# Nanobody variants against a MurR/RpiR family regulator

The target is a MurR/RpiR family transcriptional regulator from Bacillaceae.

Target sequence: MLPMLQQIQVNYHALSAAEKRIADYVMSAPEELANIHIKDLAAKCSVSVATITRFCRKVGAANFVEFKMSVRDSIRTEEEGGELIAEMESIYKAIIGGSRELINQDDIVQAATLLENANRIEIYGIGSSGLSGQEMKFRLMRMGMRVDCHIDSHTMVMNASLLTAADVVLAISNSGHTVDIQEAVALAKENGATVILLTNHEHTPLSEMADLLLLSFSPKPFYARGFLNAQLSIVHVLDLISLVLAQNEERAEARRKTLHALSQLKKI

Starting nanobody, numbered sequentially rather than by an antibody scheme: QLQLVESGGGLVQAGGSMRLSCAASRNVANLPVGWHRQAPGKQRELVAKIFFKIIYYADSVKGRFTISRDNTKNTVYLQMNSLKVEDTAVYYCAAWEGKARQYYWGQGTQVTVSS

Predicted structure:
Amino acid sequence: MLPMLQQIQVNYHALSAAEKRIADYVMSAPEELANIHIKDLAAKCSVSVATITRFCRKVGAANFVEFKMSVRDSIRTEEEGGELIAEMESIYKAIIGGSRELINQDDIVQAATLLENANRIEIYGIGSSGLSGQEMKFRLMRMGMRVDCHIDSHTMVMNASLLTAADVVLAISNSGHTVDIQEAVALAKENGATVILLTNHEHTPLSEMADLLLLSFSPKPFYARGFLNAQLSIVHVLDLISLVLAQNEERAEARRKTLHALSQLKKI
Amino acid sequence: QLQLVESGGGLVQAGGSMRLSCAASRNVANLPVGWHRQAPGKQRELVAKIFFKIIYYADSVKGRFTISRDNTKNTVYLQMNSLKVEDTAVYYCAAWEGKARQYYWGQGTQVTVSS
């Protein structure tokens, strides 16, 4: 069983509206559960005590006491407060550690194999996920791969309409804005392309369309003391894929060629 | 230079079963290999694909067709069960070879489903 906070994040979209209110409170202030009674939590979330009991069972706890202990066990015990740098490092460690619990190494290797053998790689991402996709495009290009990145729904749909069975889509969506990508991914699948999805959530229309699902942990800013770097865990997974690809000597040689080309510009 | 040779086609009654084979001239374990079909007067359509460990089926054949691979024989199979008259087509094996940046196609094998 996943640690409790990861369990809640992964299954969030399978929760009812009332259960989502409980999940939102827990994810925003998990440390407050140690001192809260079930009645007080019910009042804070505008739900019944019965709803909290059902929520606990749905996320894998037998009762509210077990649920509170599971949440406590999921909270980091590292030093709290102090200097700014130590606080930021603690947040980064929590995000990376939480993502490690979601990462399947065989799925990372599978993603790398699909990308390595694709005709074209097409990266879809909106907003901050689009920026992460553009950085990955740069990395893959330096490894000699045919790649492009599309950051708006119109260009994604136009691109998807041209894909074939030999093509791979890498979709990046960790927020709830999967709708912007859904039509493009559906069309890519209809054309026989293989879809890899990098996301925080299961049980979404987008995750159900994916041929390969890669999960990352990106807790809401208020759990991470207000920090809004939702892309840290995304980049962590992209780095793992890149590391596997770089073990291929043809990819490593392509990267060295690009470094050499840049060094020749300095000699002009 | 990747060569693909289909076999196993023929005549079968509706409700019957048939297995197609696609023998490749070299290893295709990590490549996207697909079965396509073309019925008279229609466009060629992807029916099933195996790409490394990922398998795809068109909605029209899902639950009835199974794609599989024997890497020791460099062969990809299409097991077709519960065949319908609508499945009548020429079936083609195709693979994408990334280093050559080219699709390779077999010559096709006829499958005819009689009522």

All structures here are computed, and every verdict on binding is a prediction from scoring a modelled interface, not a measurement.

## Tryptophan 96 to phenylalanine and tyrosine 103 to tryptophan

Replacing both of these CDR3 residues, tryptophan 96 to phenylalanine and tyrosine 103 to tryptophan, gives a variant that ranks better than the start. The smaller Phe96 keeps the old ring's contacts with the target's Asn119 and Ala166. Trp103 gives up the tyrosine's hydrogen bonds to target Thr164 and the Ala166 backbone, but lies against Ala165 as well as Ala166.

Covering these small loop residues may be worth more than the lost bonds, though this comparison cannot divide the credit. Both replacements are carried forward.

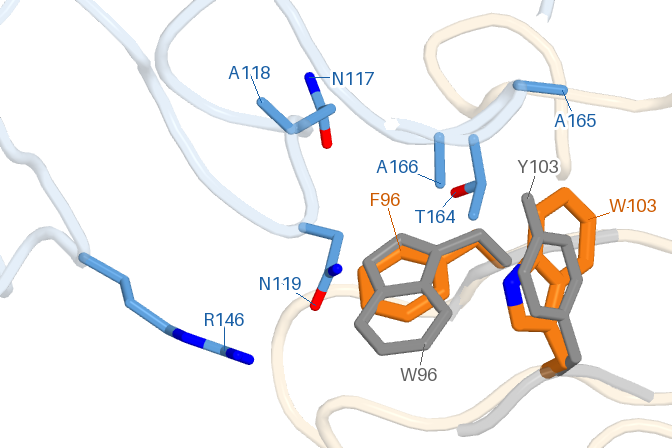
Tryptophan 96 to phenylalanine and tyrosine 103 to tryptophan, with old side chains gray, new ones orange and target residues, including Asn119, Thr164, Ala165 and Ala166, blue. Here and below, any dashes link polar atoms that lie close in one sampled model; a bond that most other predictions lack is treated as absent in the text.

## Phenylalanine 96 to tryptophan

Reverting only phenylalanine 96 to tryptophan ranks worse. Either ring touches target Asn119 and Ala166, but with the larger one, binder Pro32 loses target Ala166 and binder Leu46 loses target Ala165. The extra bulk may hold neighbouring parts of the nanobody away from this loop. Phe96 stays, being the preferred ring at least alongside Trp103.

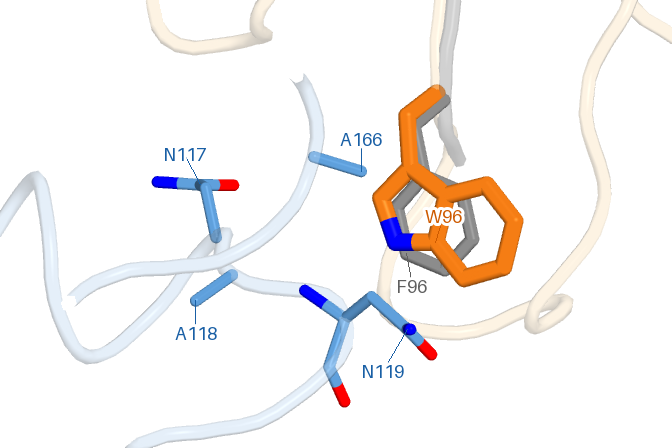
Phenylalanine 96 to tryptophan, beside target Asn119 and Ala166.

## Lysine 49 to phenylalanine

In CDR2, lysine 49 to phenylalanine is predicted to be very harmful. The lysine rests against target Ala165 and hydrogen bonds to Thr194 and the backbones of Ala165 and Gly192. Phenylalanine retains only the nonpolar contact, and binder Ile54 and Trp103 also lose contacts.

A ring cannot donate hydrogen bonds to backbone oxygens as an ammonium group does, which probably explains the drop. A new bond from binder Arg101 to the backbone of target Gly144 does not compensate, and Lys49 is kept.

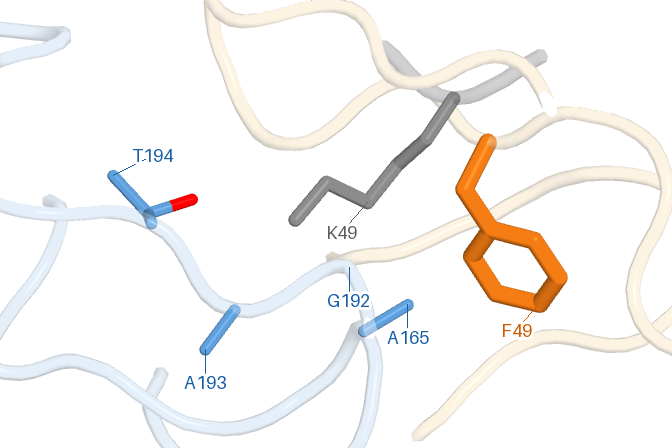
Lysine 49 to phenylalanine, with target Ala165, Gly192 and Thr194.

## Isoleucine 54 to tyrosine

The variant with isoleucine 54 to tyrosine ranks far worse than the best design so far. Ile54, in CDR2, sits against target Gln110, Leu114 and Asp211. With tyrosine, the nanobody cannot be placed reliably, so there are no new contacts to interpret. A long, rigid ring may not fit where a compact branched chain does. Isoleucine remains.

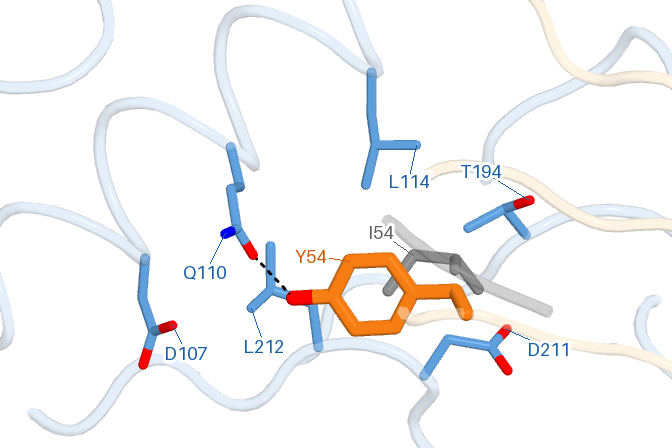
Isoleucine 54 to tyrosine, near target Gln110, Leu114 and Asp211.

## Phenylalanine 51 to tyrosine

Phenylalanine 51 to tyrosine adds just a hydroxyl to CDR2, and the predicted effect is strongly negative. Phe51 contacts target Leu114, Asn117 and Val168. Tyrosine keeps Leu114 and hydrogen bonds to Asn117, but leaves Val168. Binder Asn30 and Leu31 also lose their hold on the target helix bearing Thr113 and Asn117, although binder Tyr56 gains a bond to the backbone of target Glu190.

Accommodating a polar tip in this partly hydrophobic spot may shift the surrounding loops. The design keeps Phe51.

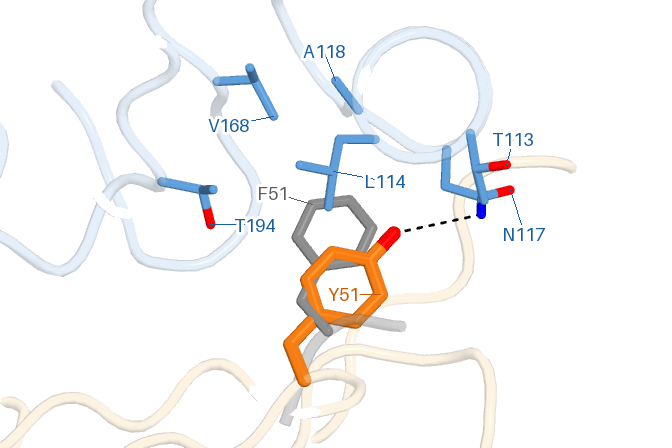
Phenylalanine 51 to tyrosine, among target Leu114, Asn117 and Val168.

## Proline 32 to lysine

Changing proline 32 to lysine in CDR1 is expected to hurt a great deal. Proline lies against target Ala166, whereas the lysine variant has no trustworthy modelled placement. Crowding by a long, charged chain and loss of proline's backbone restraint are both plausible causes. The replacement is dropped.

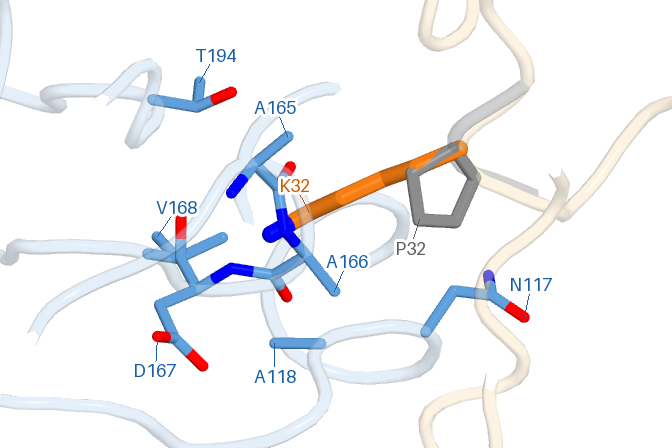
Proline 32 to lysine, laid onto the earlier design's pose, near target Asn117, Ala165 and Ala166.

## Lysine 49 to arginine and phenylalanine 96 to glutamine

Together, lysine 49 to arginine and phenylalanine 96 to glutamine are far inferior by the score. The model settles on no dependable arrangement, so the fate of Lys49's hydrogen bonds and Phe96's contacts with target Asn119 and Ala166 is unknown. Arginine preserves the charge but has a broader, flat tip, while glutamine trades a ring for a flexible polar chain. Either could be responsible, and neither is kept.

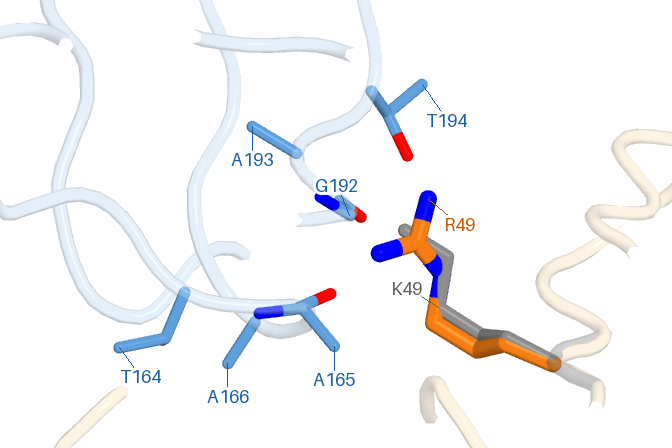
Lysine 49 to arginine, with the variant laid onto the earlier design's pose, beside target Ala165, Gly192 and Thr194.

## Phenylalanine 52 to glycine

Phenylalanine 52 to glycine, in CDR2, is predicted to be helpful. The ring leans on target Gln110 and Thr113, while glycine only grazes Gln110, and binder Ile54 loses its own contact with that residue.

The contacts alone do not explain the gain. Perhaps the bulky ring sits awkwardly against this polar stretch of helix, and removing it lets the loop settle. Gly52 joins the best design so far.

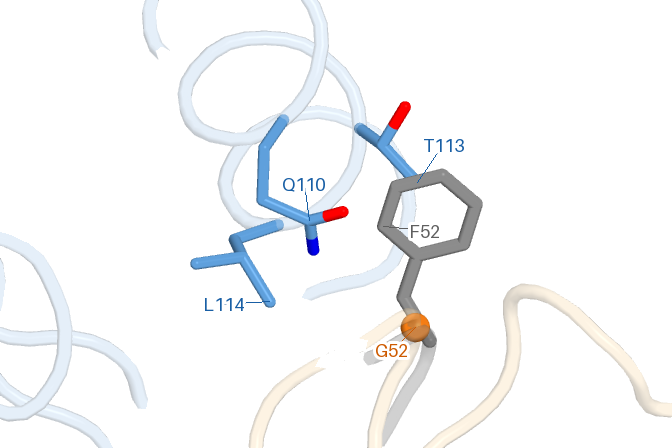
Phenylalanine 52 to glycine, facing target Gln110, Thr113 and Leu114.

## Proline 32 to valine and phenylalanine 96 to tryptophan

Pairing proline 32 to valine with phenylalanine 96 to tryptophan ranks worse. Val32 loses proline's contact with target Ala166 and merely brushes Asn117 and Ala165. Trp96 still meets target Asn119 and Ala166, and both it and binder Gly98 gain hydrogen bonds to target Asn117. Meanwhile, binder Asn30 and Leu31 lose their contacts with the target helix.

The new bonds may come at the expense of CDR1's fit. Since Trp96 was already unfavorable alone, valine's share is unclear. Both replacements are set aside.

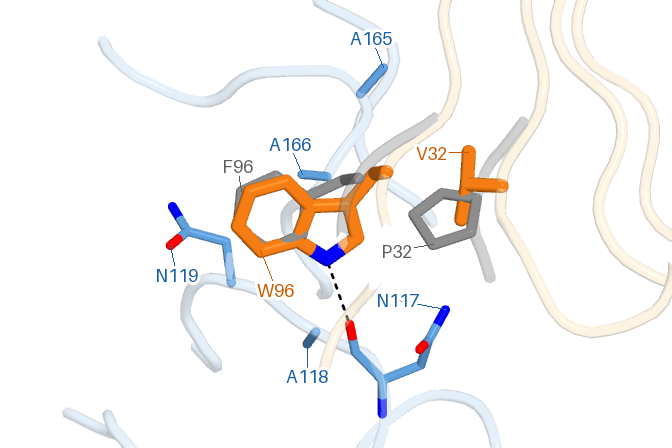
Proline 32 to valine and phenylalanine 96 to tryptophan, around target Asn117, Asn119 and Ala166.

## Glycine 52 to glutamate

Glycine 52 to glutamate leaves the ranking about the same. Where glycine skims target Gln110, glutamate reaches Thr113 and Leu114. Binder Lys53 stops resting against target Gln110, and binder Arg101 moves its charge away from target Arg146.

Position 52 evidently tolerates a side chain, suggesting that the earlier gain owes more to removing phenylalanine than to glycine's flexibility. Gly52 stays.

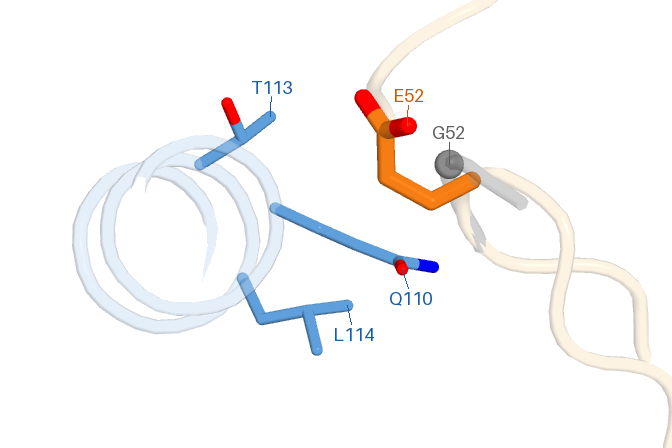
Glycine 52 to glutamate, alongside target Gln110, Thr113 and Leu114.

## Phenylalanine 51 to tryptophan

The predicted effect of phenylalanine 51 to tryptophan is roughly neutral. Tryptophan keeps target Leu114, Asn117 and Val168 and adds Ala118, Ala166 and Thr194, while binder Lys53 loses its packing against target Gln110.

There appears to be room for a larger ring, so tyrosine's penalty more likely reflects its hydroxyl than its size. Wider contact brings no clear advantage, however, and Phe51 is retained.

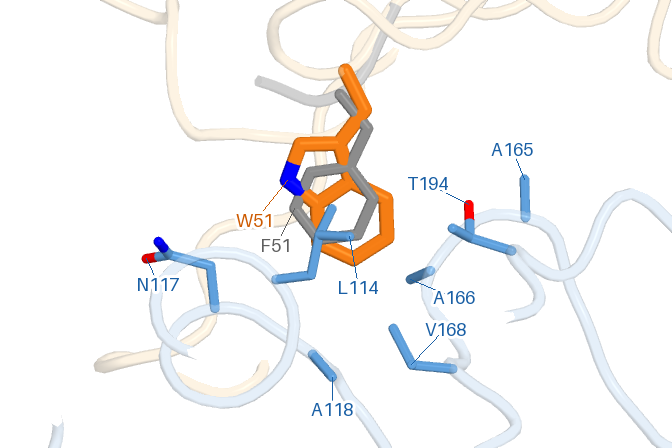
Phenylalanine 51 to tryptophan, with target Leu114, Asn117, Ala166, Val168 and Thr194.

## Asparagine 30 to valine

In CDR1, asparagine 30 to valine is predicted to be harmless, with no real gain. Asn30 touches target Thr113, and its backbone hydrogen bonds to target Asn117. Valine lies against both without that bond. Added nonpolar contact may offset the lost polar one. The design continues with Asn30.

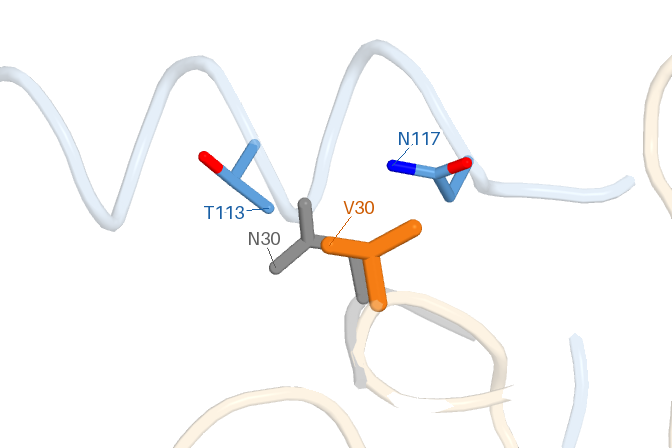
Asparagine 30 to valine, next to target Thr113 and Asn117.

## Proline 32 to isoleucine and lysine 99 to asparagine

The variant combining proline 32 to isoleucine with lysine 99 to asparagine ranks far worse. Locally, little changes: residue 32 still meets target Ala166, and residue 99, in CDR3, has only marginal contact with target Glu250 in either model. Elsewhere, binder Leu31, Phe51 and Lys53 lose packing against target Asn117, Val168 and Gln110, respectively.

Every variant lacking Pro32 ranks lower, which hints that it shapes CDR1, but this pair does not isolate its role. Neither replacement is adopted.

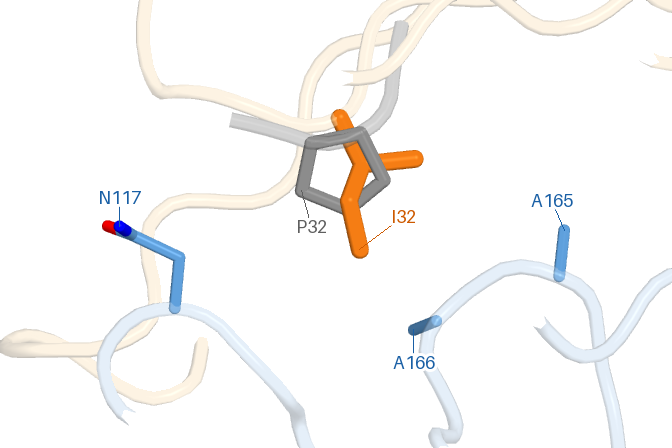
Proline 32 to isoleucine, near target Asn117, Ala165 and Ala166.

## Tyrosine 56 to asparagine

With tyrosine 56 to asparagine in CDR2, the variant is superior by the score. Tyrosine makes only glancing contact with target Lys189 and Glu190, whereas asparagine hydrogen bonds to target Asp211. An amide is a good donor for a carboxylate, and this short one seems better placed than the loosely engaged ring. Asn56 is carried forward.

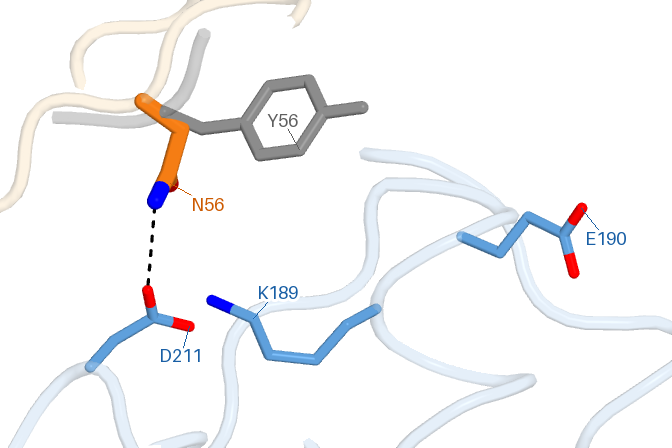
Tyrosine 56 to asparagine, with target Lys189, Glu190 and Asp211.

## Lysine 99 to histidine

Lysine 99 to histidine ranks about level with the best design so far. In that design's model, Lys99 forms a salt bridge with target Glu250, which the shorter, mostly uncharged histidine hardly reaches. The bridge probably contributes little, consistent with its absence from an earlier model containing the same lysine. Lys99 remains.

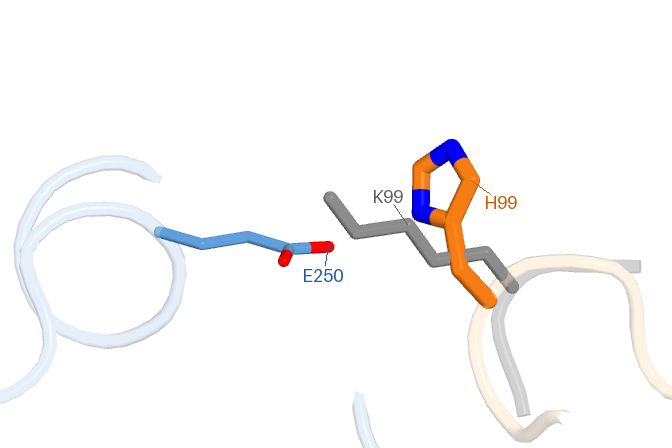
Lysine 99 to histidine, opposite target Glu250.

## Lysine 53 to isoleucine

The CDR2 replacement of lysine 53 to isoleucine is expected to hurt. Both residues touch target Gln110 and hydrogen bond to it through their backbone, so the contacts offer no explanation. A branched hydrophobic residue may suit the loop's shape or polar surroundings less well. Lys53 is kept.

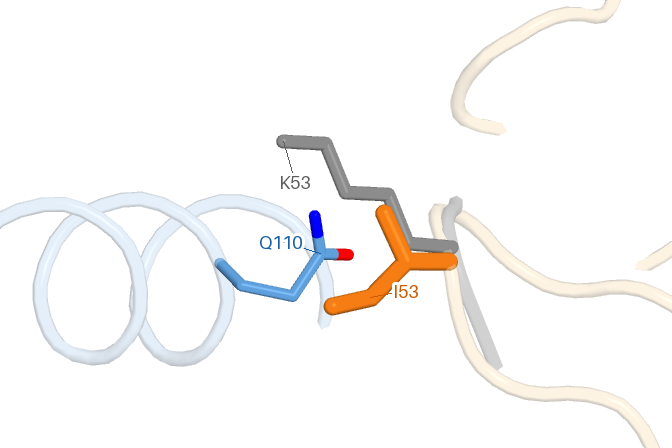
Lysine 53 to isoleucine, beside target Gln110.

## The final design and what the target wants

The best design overall ranks far better than the start, and its interface is predicted with confidence. It carries phenylalanine 52 to glycine, tyrosine 56 to asparagine, tryptophan 96 to phenylalanine and tyrosine 103 to tryptophan.

Final sequence: QLQLVESGGGLVQAGGSMRLSCAASRNVANLPVGWHRQAPGKQRELVAKIFGKIINYADSVKGRFTISRDNTKNTVYLQMNSLKVEDTAVYYCAAFEGKARQWYWGQGTQVTVSS

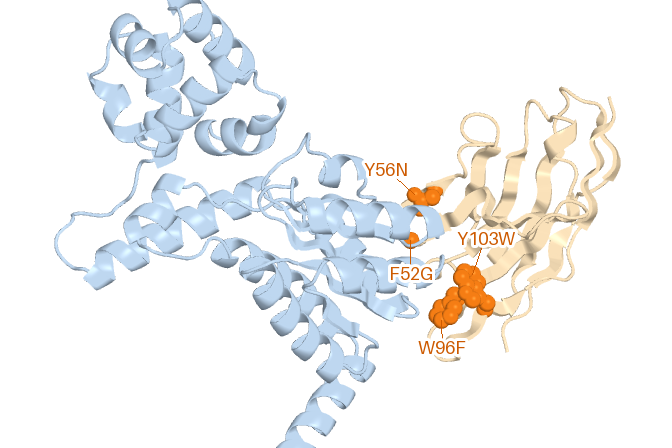
The final complex, with the target pale blue, the binder pale orange and side chains that differ from the start as orange spheres.

The predictions favor a binder anchored through CDR2. They call for lysine at 49 to bond with target Thr194 and the Ala165 and Gly192 backbones, and phenylalanine or tryptophan at 51 against target Leu114 and Val168. A compact isoleucine suits position 54, and asparagine at 56 supplies a donor for target Asp211. In CDR3, the preferred pairing is Phe96 with Trp103, covering the target loops around Asn119 and Ala166.

Binder Pro32 and Lys53 are best retained, and position 52 does better with glycine or glutamate than with phenylalanine. Valine at 30 and histidine at 99 are tolerated. The predictions argue against phenylalanine at 49, tyrosine at 51 or 54, lysine at 32, isoleucine at 53 and tryptophan at 96, even where the model gains a hydrogen bond along the way.